The target is RelE, an addiction module toxin from Pseudomonadota. Its site spans a helix, neighbouring strands and the C-terminal tail, and is rich in arginine.

Target sequence: MARVEWTKHALKQLKSIPGNYRKAISEKISMLQRYPALVANLDIKKMAGGEGEFRMRVGDYRVIYRIENGEPVVITIQRIARRTSTTY

Starting antibody Fv: VH: QVQLQQPGAELVRPGASVKLSCKASGYTFDAYAMNWFKQRPDQGLEWIGRIETDDGDTHYNQKFKDKAILTVDRSSSTAYMQLSSLTSEDSAVYYCTREDLEINSIDALEYWGQGTSVTVSS VL: DVVMTQTPLSLPVSLGDQASISCRSSQTLVNSYGDTVLHWYLQKPGQSPKLLIYKVSNRYSGVPDRFSGSGSGTDFTLKISRVEAEDLGVYFCSQGLKAPLTFGGGTKLEIK

Computed backbone of the complex, before any changes:
Amino acid sequence: MARVEWTKHALKQLKSIPGNYRKAISEKISMLQRYPALVANLDIKKMAGGEGEFRMRVGDYRVIYRIENGEPVVITIQRIARRTSTTY
Amino acid sequence: QVQLQQPGAELVRPGASVKLSCKASGYTFDAYAMNWFKQRPDQGLEWIGRIETDDGDTHYNQKFKDKAILTVDRSSSTAYMQLSSLTSEDSAVYYCTREDLEINSIDALEYWGQGTSVTVSS
Amino acid sequence: DVVMTQTPLSLPVSLGDQASISCRSSQTLVNSYGDTVLHWYLQKPGQSPKLLIYKVSNRYSGVPDRFSGSGSGTDFTLKISRVEAEDLGVYFCSQGLKAPLTFGGGTKLEIK
């Protein structure tokens, strides 16, 4: 089971998200932590760039995280993004 | 540091197409959207469209939907705008600008390329 | 489309003067998050626009405190308390509420 860590930045962002969506994000992170083999049920994409980051979609939100291999595997939640505040 | 690099100028013939580049550096490309603007000396800034860089999803100003095509090359961290069927009305400076999608972001366009001056002449 | 109307179009000043620029939107600019998505940019000759003020009244990093923004509803104002030579250029207001993203026509701040 992976250990989840949060940057201070990501925690502050999570606290500003409405409670229903915050709960949904937390549930998906728990799935990510417990069932790496079941990640096919999660909307995950490896991000382009030199940082080794991944993006997990949860509704209109994107959870951006890093994985550090080891015993245990460490997942660090870097930041949270959303689609946009602009109506299209 | 965040940079958006655009070529300075393009000279093209009427009826041709041009593909403008915007090379991003200093940030994770897929974490942000890219917007494009047109500016002519006698007109203000006009929004052309927006592309989400992680999946290529696009939104266009209806005025430009038959003029511009937005794409990205994630491997080179480069956004592109192709302008087709060029006329003198397309002579302008074109900017790319990064949209911050993070929660509690400023929701403004804080990073701009230097612009590409497109001149359409026979 | 949300129309952004700036006045004046040209604002001649002496260095050290106070300057005031008005921006009016055709509708309110409050999004579903409660933010008023109205921004101000300065474009100097030969340069791209630079962000000055975001969400009505917040100064962007590195912007001097002689710049201030205010307003509500559909009426917004940018003020410069003491104009310096580096402040000369064209000022734009913009809205980020609805696509297409729109800008005001610009206000040229210039030496009289």

Every structure and binding effect described here is computed, not measured. Numbering is sequential along each chain. Binder residues are marked VH or VL, and unmarked ones belong to the target. Each design is compared with the reference, the best so far.

What happens to binding with VH A31R? It likely stays put, so the reference stands. In CDR-H1, VH Ala31 only grazes Met47, Ile64 and Arg79. Arginine packs against Arg79 but brings like charges together, effects that may cancel.

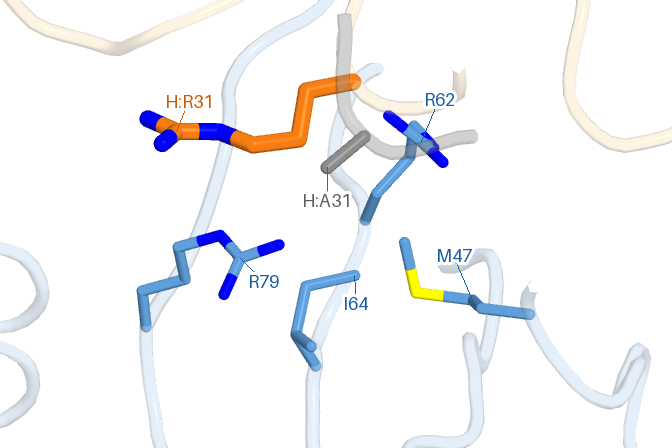
VH A31R near Met47, Ile64 and Arg79, with the old side chain gray, the new one orange and target residues blue. In every panel, a dashed line is a polar contact in that particular model; only those that persist from model to model count as bonds in the text.

Where does VH A31F + D54F + D107Y land? Below the reference in predicted binding. No reliable pose emerges. Losing the salt bridges from VH Asp54 (CDR-H2) to Arg55 and Arg57, and from VH Asp107 (CDR-H3) to Arg82, is a plausible cause.

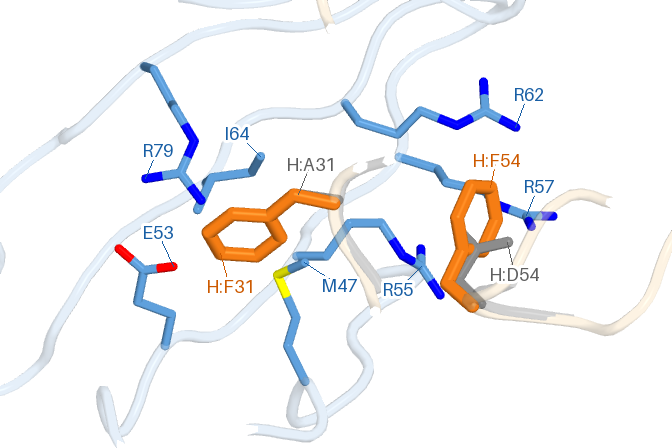
VH D54F and A31F, overlaid on the earlier pose, near Met47, Arg55, Arg57 and Arg79.

Does VH D30T + D107Y + VL A99N bind more tightly or more loosely? More loosely, by prediction. In the reference, VH Asp30 hydrogen-bonds to the Ala48 backbone, VH Asp107 pairs with Arg82, and VL Ala99 meets Thr87 and Tyr88. The new pose is uncertain, and although D107Y recurs, it is never tested alone.

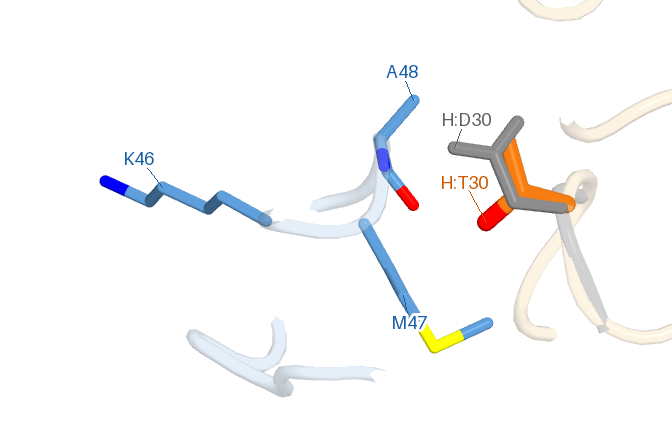
VH D30T, overlaid on the earlier pose, near Lys46, Met47 and Ala48.

What's the verdict on VH A31R + E52G + T58H? Stronger predicted binding, making this the reference. VH Arg31 now packs on Met47 and Arg79 and forms a salt bridge with Glu53. In CDR-H2, VH Gly52 gives up the glutamate's bridges to Arg62 and Arg83, while VH Asp55 picks up Arg62. VH position 58 makes no lasting contact either way. Since A31R alone changes little, the gain probably needs at least one of its companions.

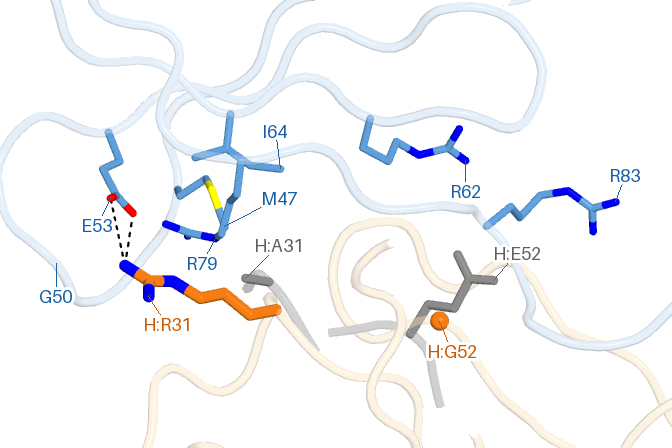
VH A31R and E52G near Met47, Glu53, Arg62, Arg79 and Arg83.

Does VH R50F + D57E retain, exceed or fall short of the reference's binding? It is predicted to fall far short, with no dependable pose. In CDR-H2, VH Arg50 hydrogen-bonds to Thr84 and Thr86, which a phenylalanine side chain cannot do. Lengthening VH Asp57 may also upset its salt bridge with Arg83.

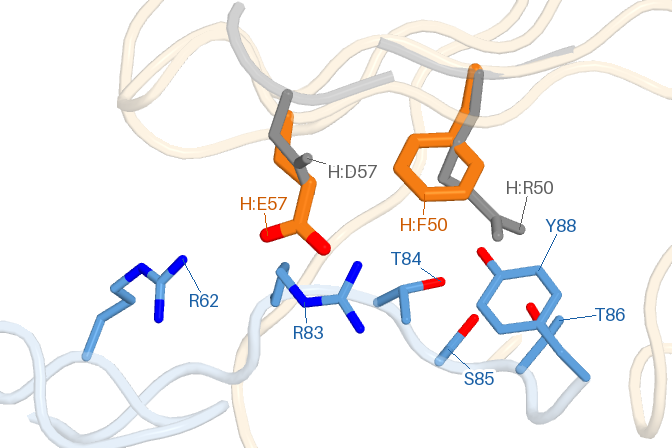
VH R50F and D57E, overlaid on the earlier pose, near Arg83, Thr84 and Thr86.

What does VL A99G do to binding? It likely goes up, and this design becomes the reference. The CDR-L3 residue keeps its backbone hydrogen bond with Thr87 but stops packing on Tyr88, which now rests against VH Trp47 and VH Arg50. Removing the methyl group may let the tail settle against VH.

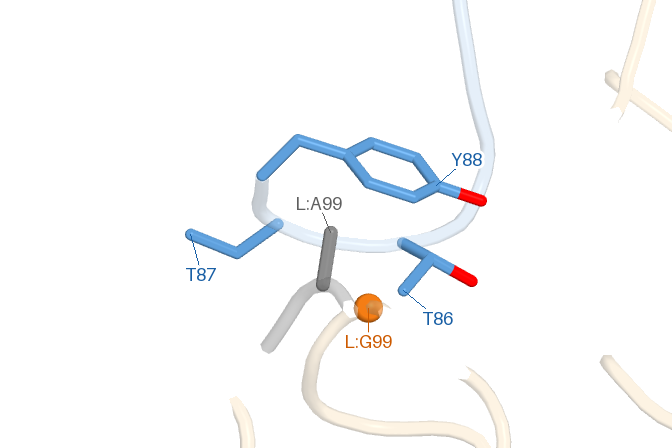
VL A99G near Thr86, Thr87 and Tyr88.

Where does VH I103V + VL G96H stand? Above the reference in predicted binding, so it takes over. In CDR-H3, the smaller VH Val103 keeps the backbone hydrogen bonds to Gln13 and Ile80 and the packing around Tyr61, and also touches Ile17. In CDR-L3, VL His96 trades a backbone bond to Thr86 for a hydrogen bond to Ser85 and packing on both. Either substitution could supply the gain.

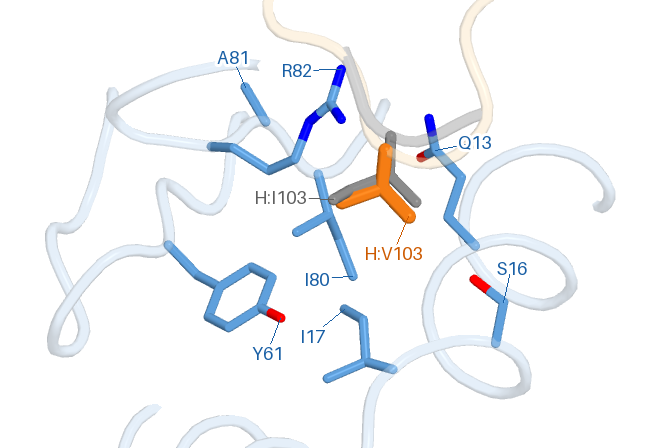
VH I103V near Gln13, Ile17, Tyr61 and Ile80.

Is binding tighter or looser with VH D100Y + L101F? Far looser, the prediction says. In CDR-H3, VH Tyr100 loses the backbone bond that aspartate makes to Arg82. VH Phe101 keeps its backbone pairing with Arg82 but loses leucine's packing on Thr84. The rings may be too bulky here, as VH Arg50 and VH Asp57 also lose tail contacts.

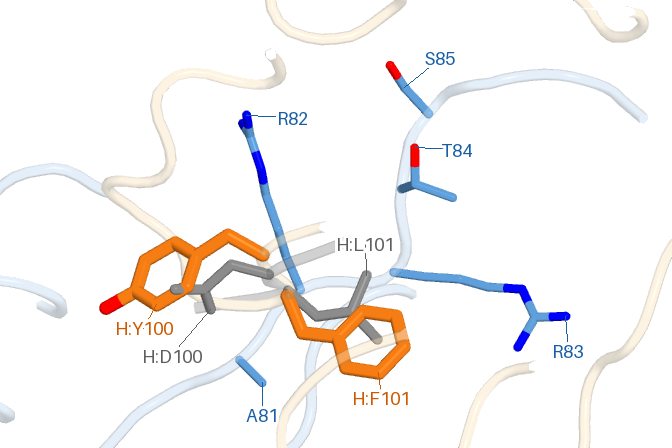
VH L101F and D100Y near Arg82, Arg83 and Thr84.

What's the verdict on VH V103F? Much weaker predicted binding. Valine nestles among Gln13, Ile17, Tyr61, Ile80, Ala81 and Arg82, whereas phenylalanine contacts only Arg82, and the backbone bonds to Gln13 and Ile80 vanish. A pocket that accepts isoleucine or valine apparently has no room for this ring.

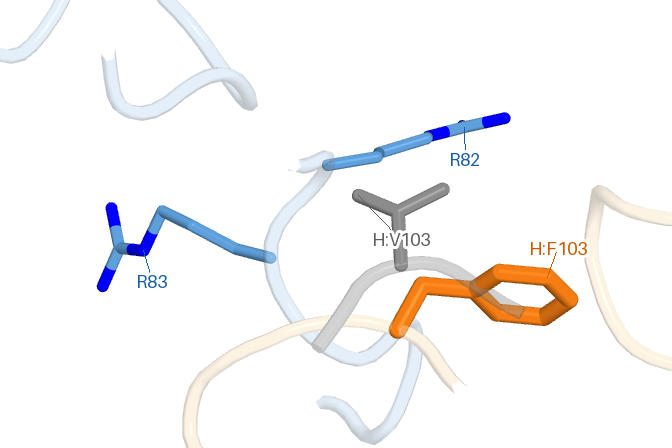
VH V103F near Arg82 and Arg83, with the old binder overlaid on the new pose.

Does VH R31F match, exceed or fall short of the reference? Its predicted binding falls short. Phenylalanine keeps the packing on Met47 and Arg79, adds Ile64 and removes the like-charge pairing, so local contacts do not explain the drop. Farther off, VH Glu99 swaps its hydrogen bonds with Ser85 for bonding to Thr84.

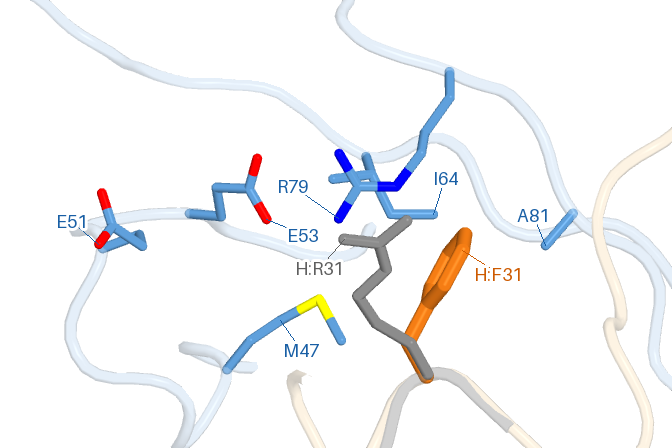
VH R31F near Met47, Ile64 and Arg79.

What happens to binding with VH L101Q? It likely goes down. Glutamine keeps the backbone pairing with Arg82 and hydrogen-bonds to the Arg83 backbone, but loses leucine's packing on Thr84. Phenylalanine loses it too, suggesting that leucine's fit against the threonine matters.

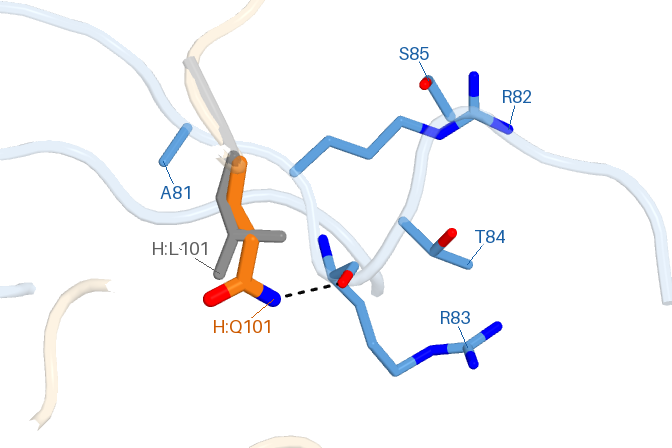
VH L101Q near Arg82, Arg83 and Thr84.

Where does VH T28I + L101D + N104S land? Far below the reference in predicted binding, without a trustworthy pose. VH Thr28 in CDR-H1 only brushes the target. The likelier causes lie in CDR-H3, where a charge replaces the leucine against Thr84 and the shorter serine may miss asparagine's hydrogen bond to Ser16.

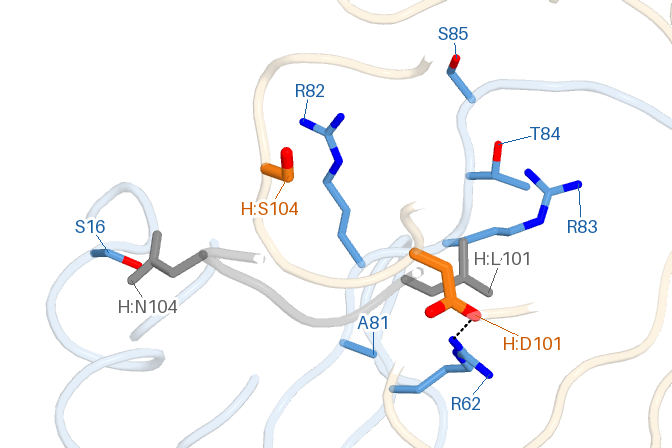
VH L101D and N104S near Ser16, Arg82 and Thr84.

Does VH E99R + E102Y + N104T bind more tightly or more loosely? Much more loosely, as modelled, and its pose is unresolved. In the reference's CDR-H3, VH Glu99 bonds to Ser85, VH Glu102 to His9, Gln13 and Arg79, and VH Asn104 to Ser16. Removing acids and adding arginine probably suits this positive surface poorly.

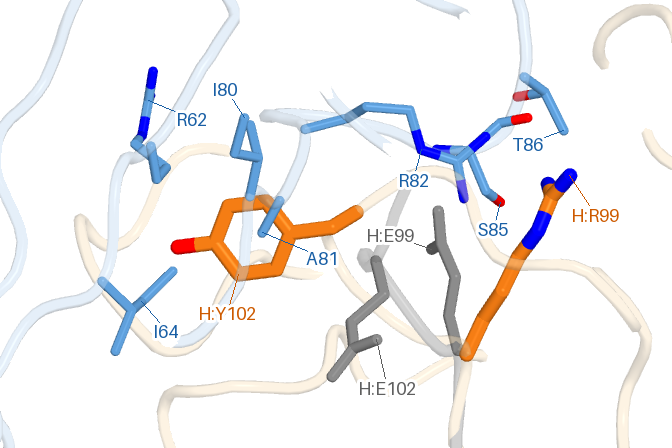
VH E102Y and E99R, overlaid on the earlier pose, near Arg62, Arg82 and Ser85.

What's the verdict on VH R31A + V103P + VL H96F? Far weaker predicted binding, in a shifted pose. VH Ala31 gives up packing on Met47 and Arg79, and VL Phe96 loses histidine's hydrogen bond to Ser85. VH Pro103, which has no backbone NH, keeps some packing but loses the bonds to Gln13 and Ile80. Any of these could contribute.

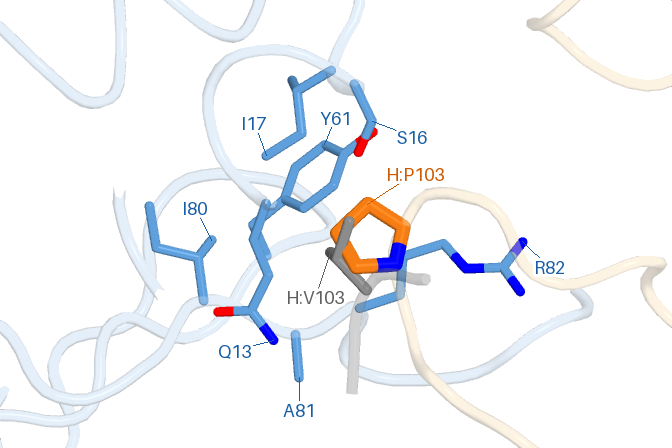
VH V103P near Gln13, Ile17, Tyr61 and Ile80.

Does VH D55E retain, exceed or fall short of the reference's binding? It is expected to fall far short. Glutamate keeps the salt bridge to Arg62 and adds one to Arg57, but VH Asp54 loses Arg55 and VH Asp57 stops packing on Arg83. The extra length may disturb these CDR-H2 neighbours, so an added salt bridge need not help.

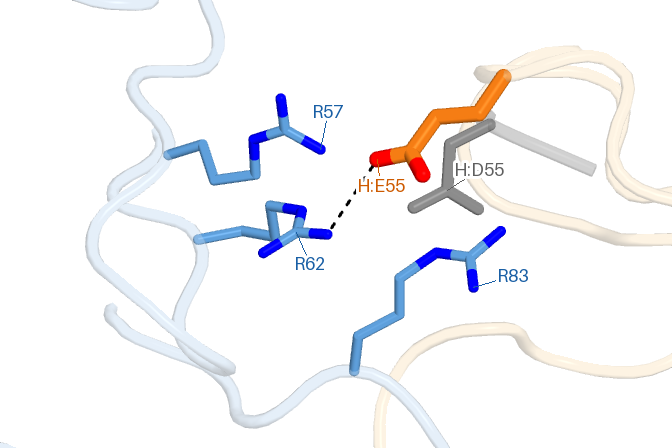
VH D55E near Arg57, Arg62 and Arg83.

The best design overall carries VH A31R + E52G + T58H + I103V + VL G96H + A99G. It has a confidently modelled interface and is predicted to bind far better than the start.

Final sequence: VH: QVQLQQPGAELVRPGASVKLSCKASGYTFDRYAMNWFKQRPDQGLEWIGRIGTDDGDHHYNQKFKDKAILTVDRSSSTAYMQLSSLTSEDSAVYYCTREDLEVNSIDALEYWGQGTSVTVSS VL: DVVMTQTPLSLPVSLGDQASISCRSSQTLVNSYGDTVLHWYLQKPGQSPKLLIYKVSNRYSGVPDRFSGSGSGTDFTLKISRVEAEDLGVYFCSQHLKGPLTFGGGTKLEIK

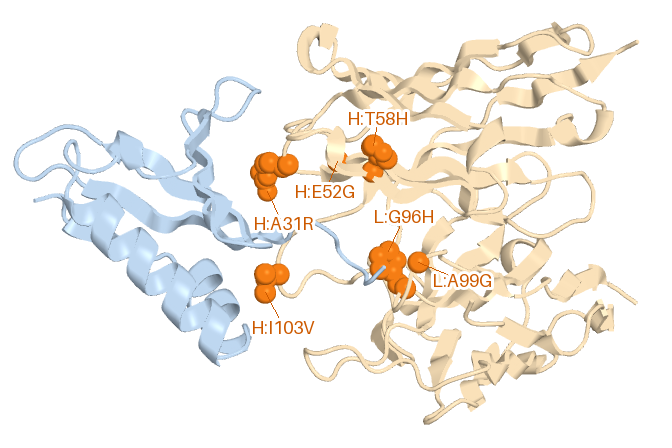
The final complex, with the target pale blue, the binder pale orange and side chains that differ from the start as orange spheres.

For this target, the predictions favor a compact branched side chain at VH 103, in the pocket by Ile17 and Tyr61, with its backbone free to bond to Gln13 and Ile80. They favor leucine at VH 101 against Thr84, glycine at VL 99 beside Thr87, and arginine over phenylalanine at VH 31.

The favored design meets the arginines with acids: VH Asp54 at Arg55, VH Asp55 at Arg62, VH Asp57 at Arg83, VH Glu102 at Arg79 and VH Asp107 at Arg82. VH Arg50, VH Glu99 and VL His96 hold the tail through hydrogen bonds and packing. Apart from VH Asp55, support for these residues comes from combined substitutions, and VH Glu52 shows that not every acid is needed.

The predictions argue against phenylalanine at VH 103, glutamine at VH 101 and glutamate at VH 55 and, more tentatively, against replacing the interface's remaining acids with aromatic rings.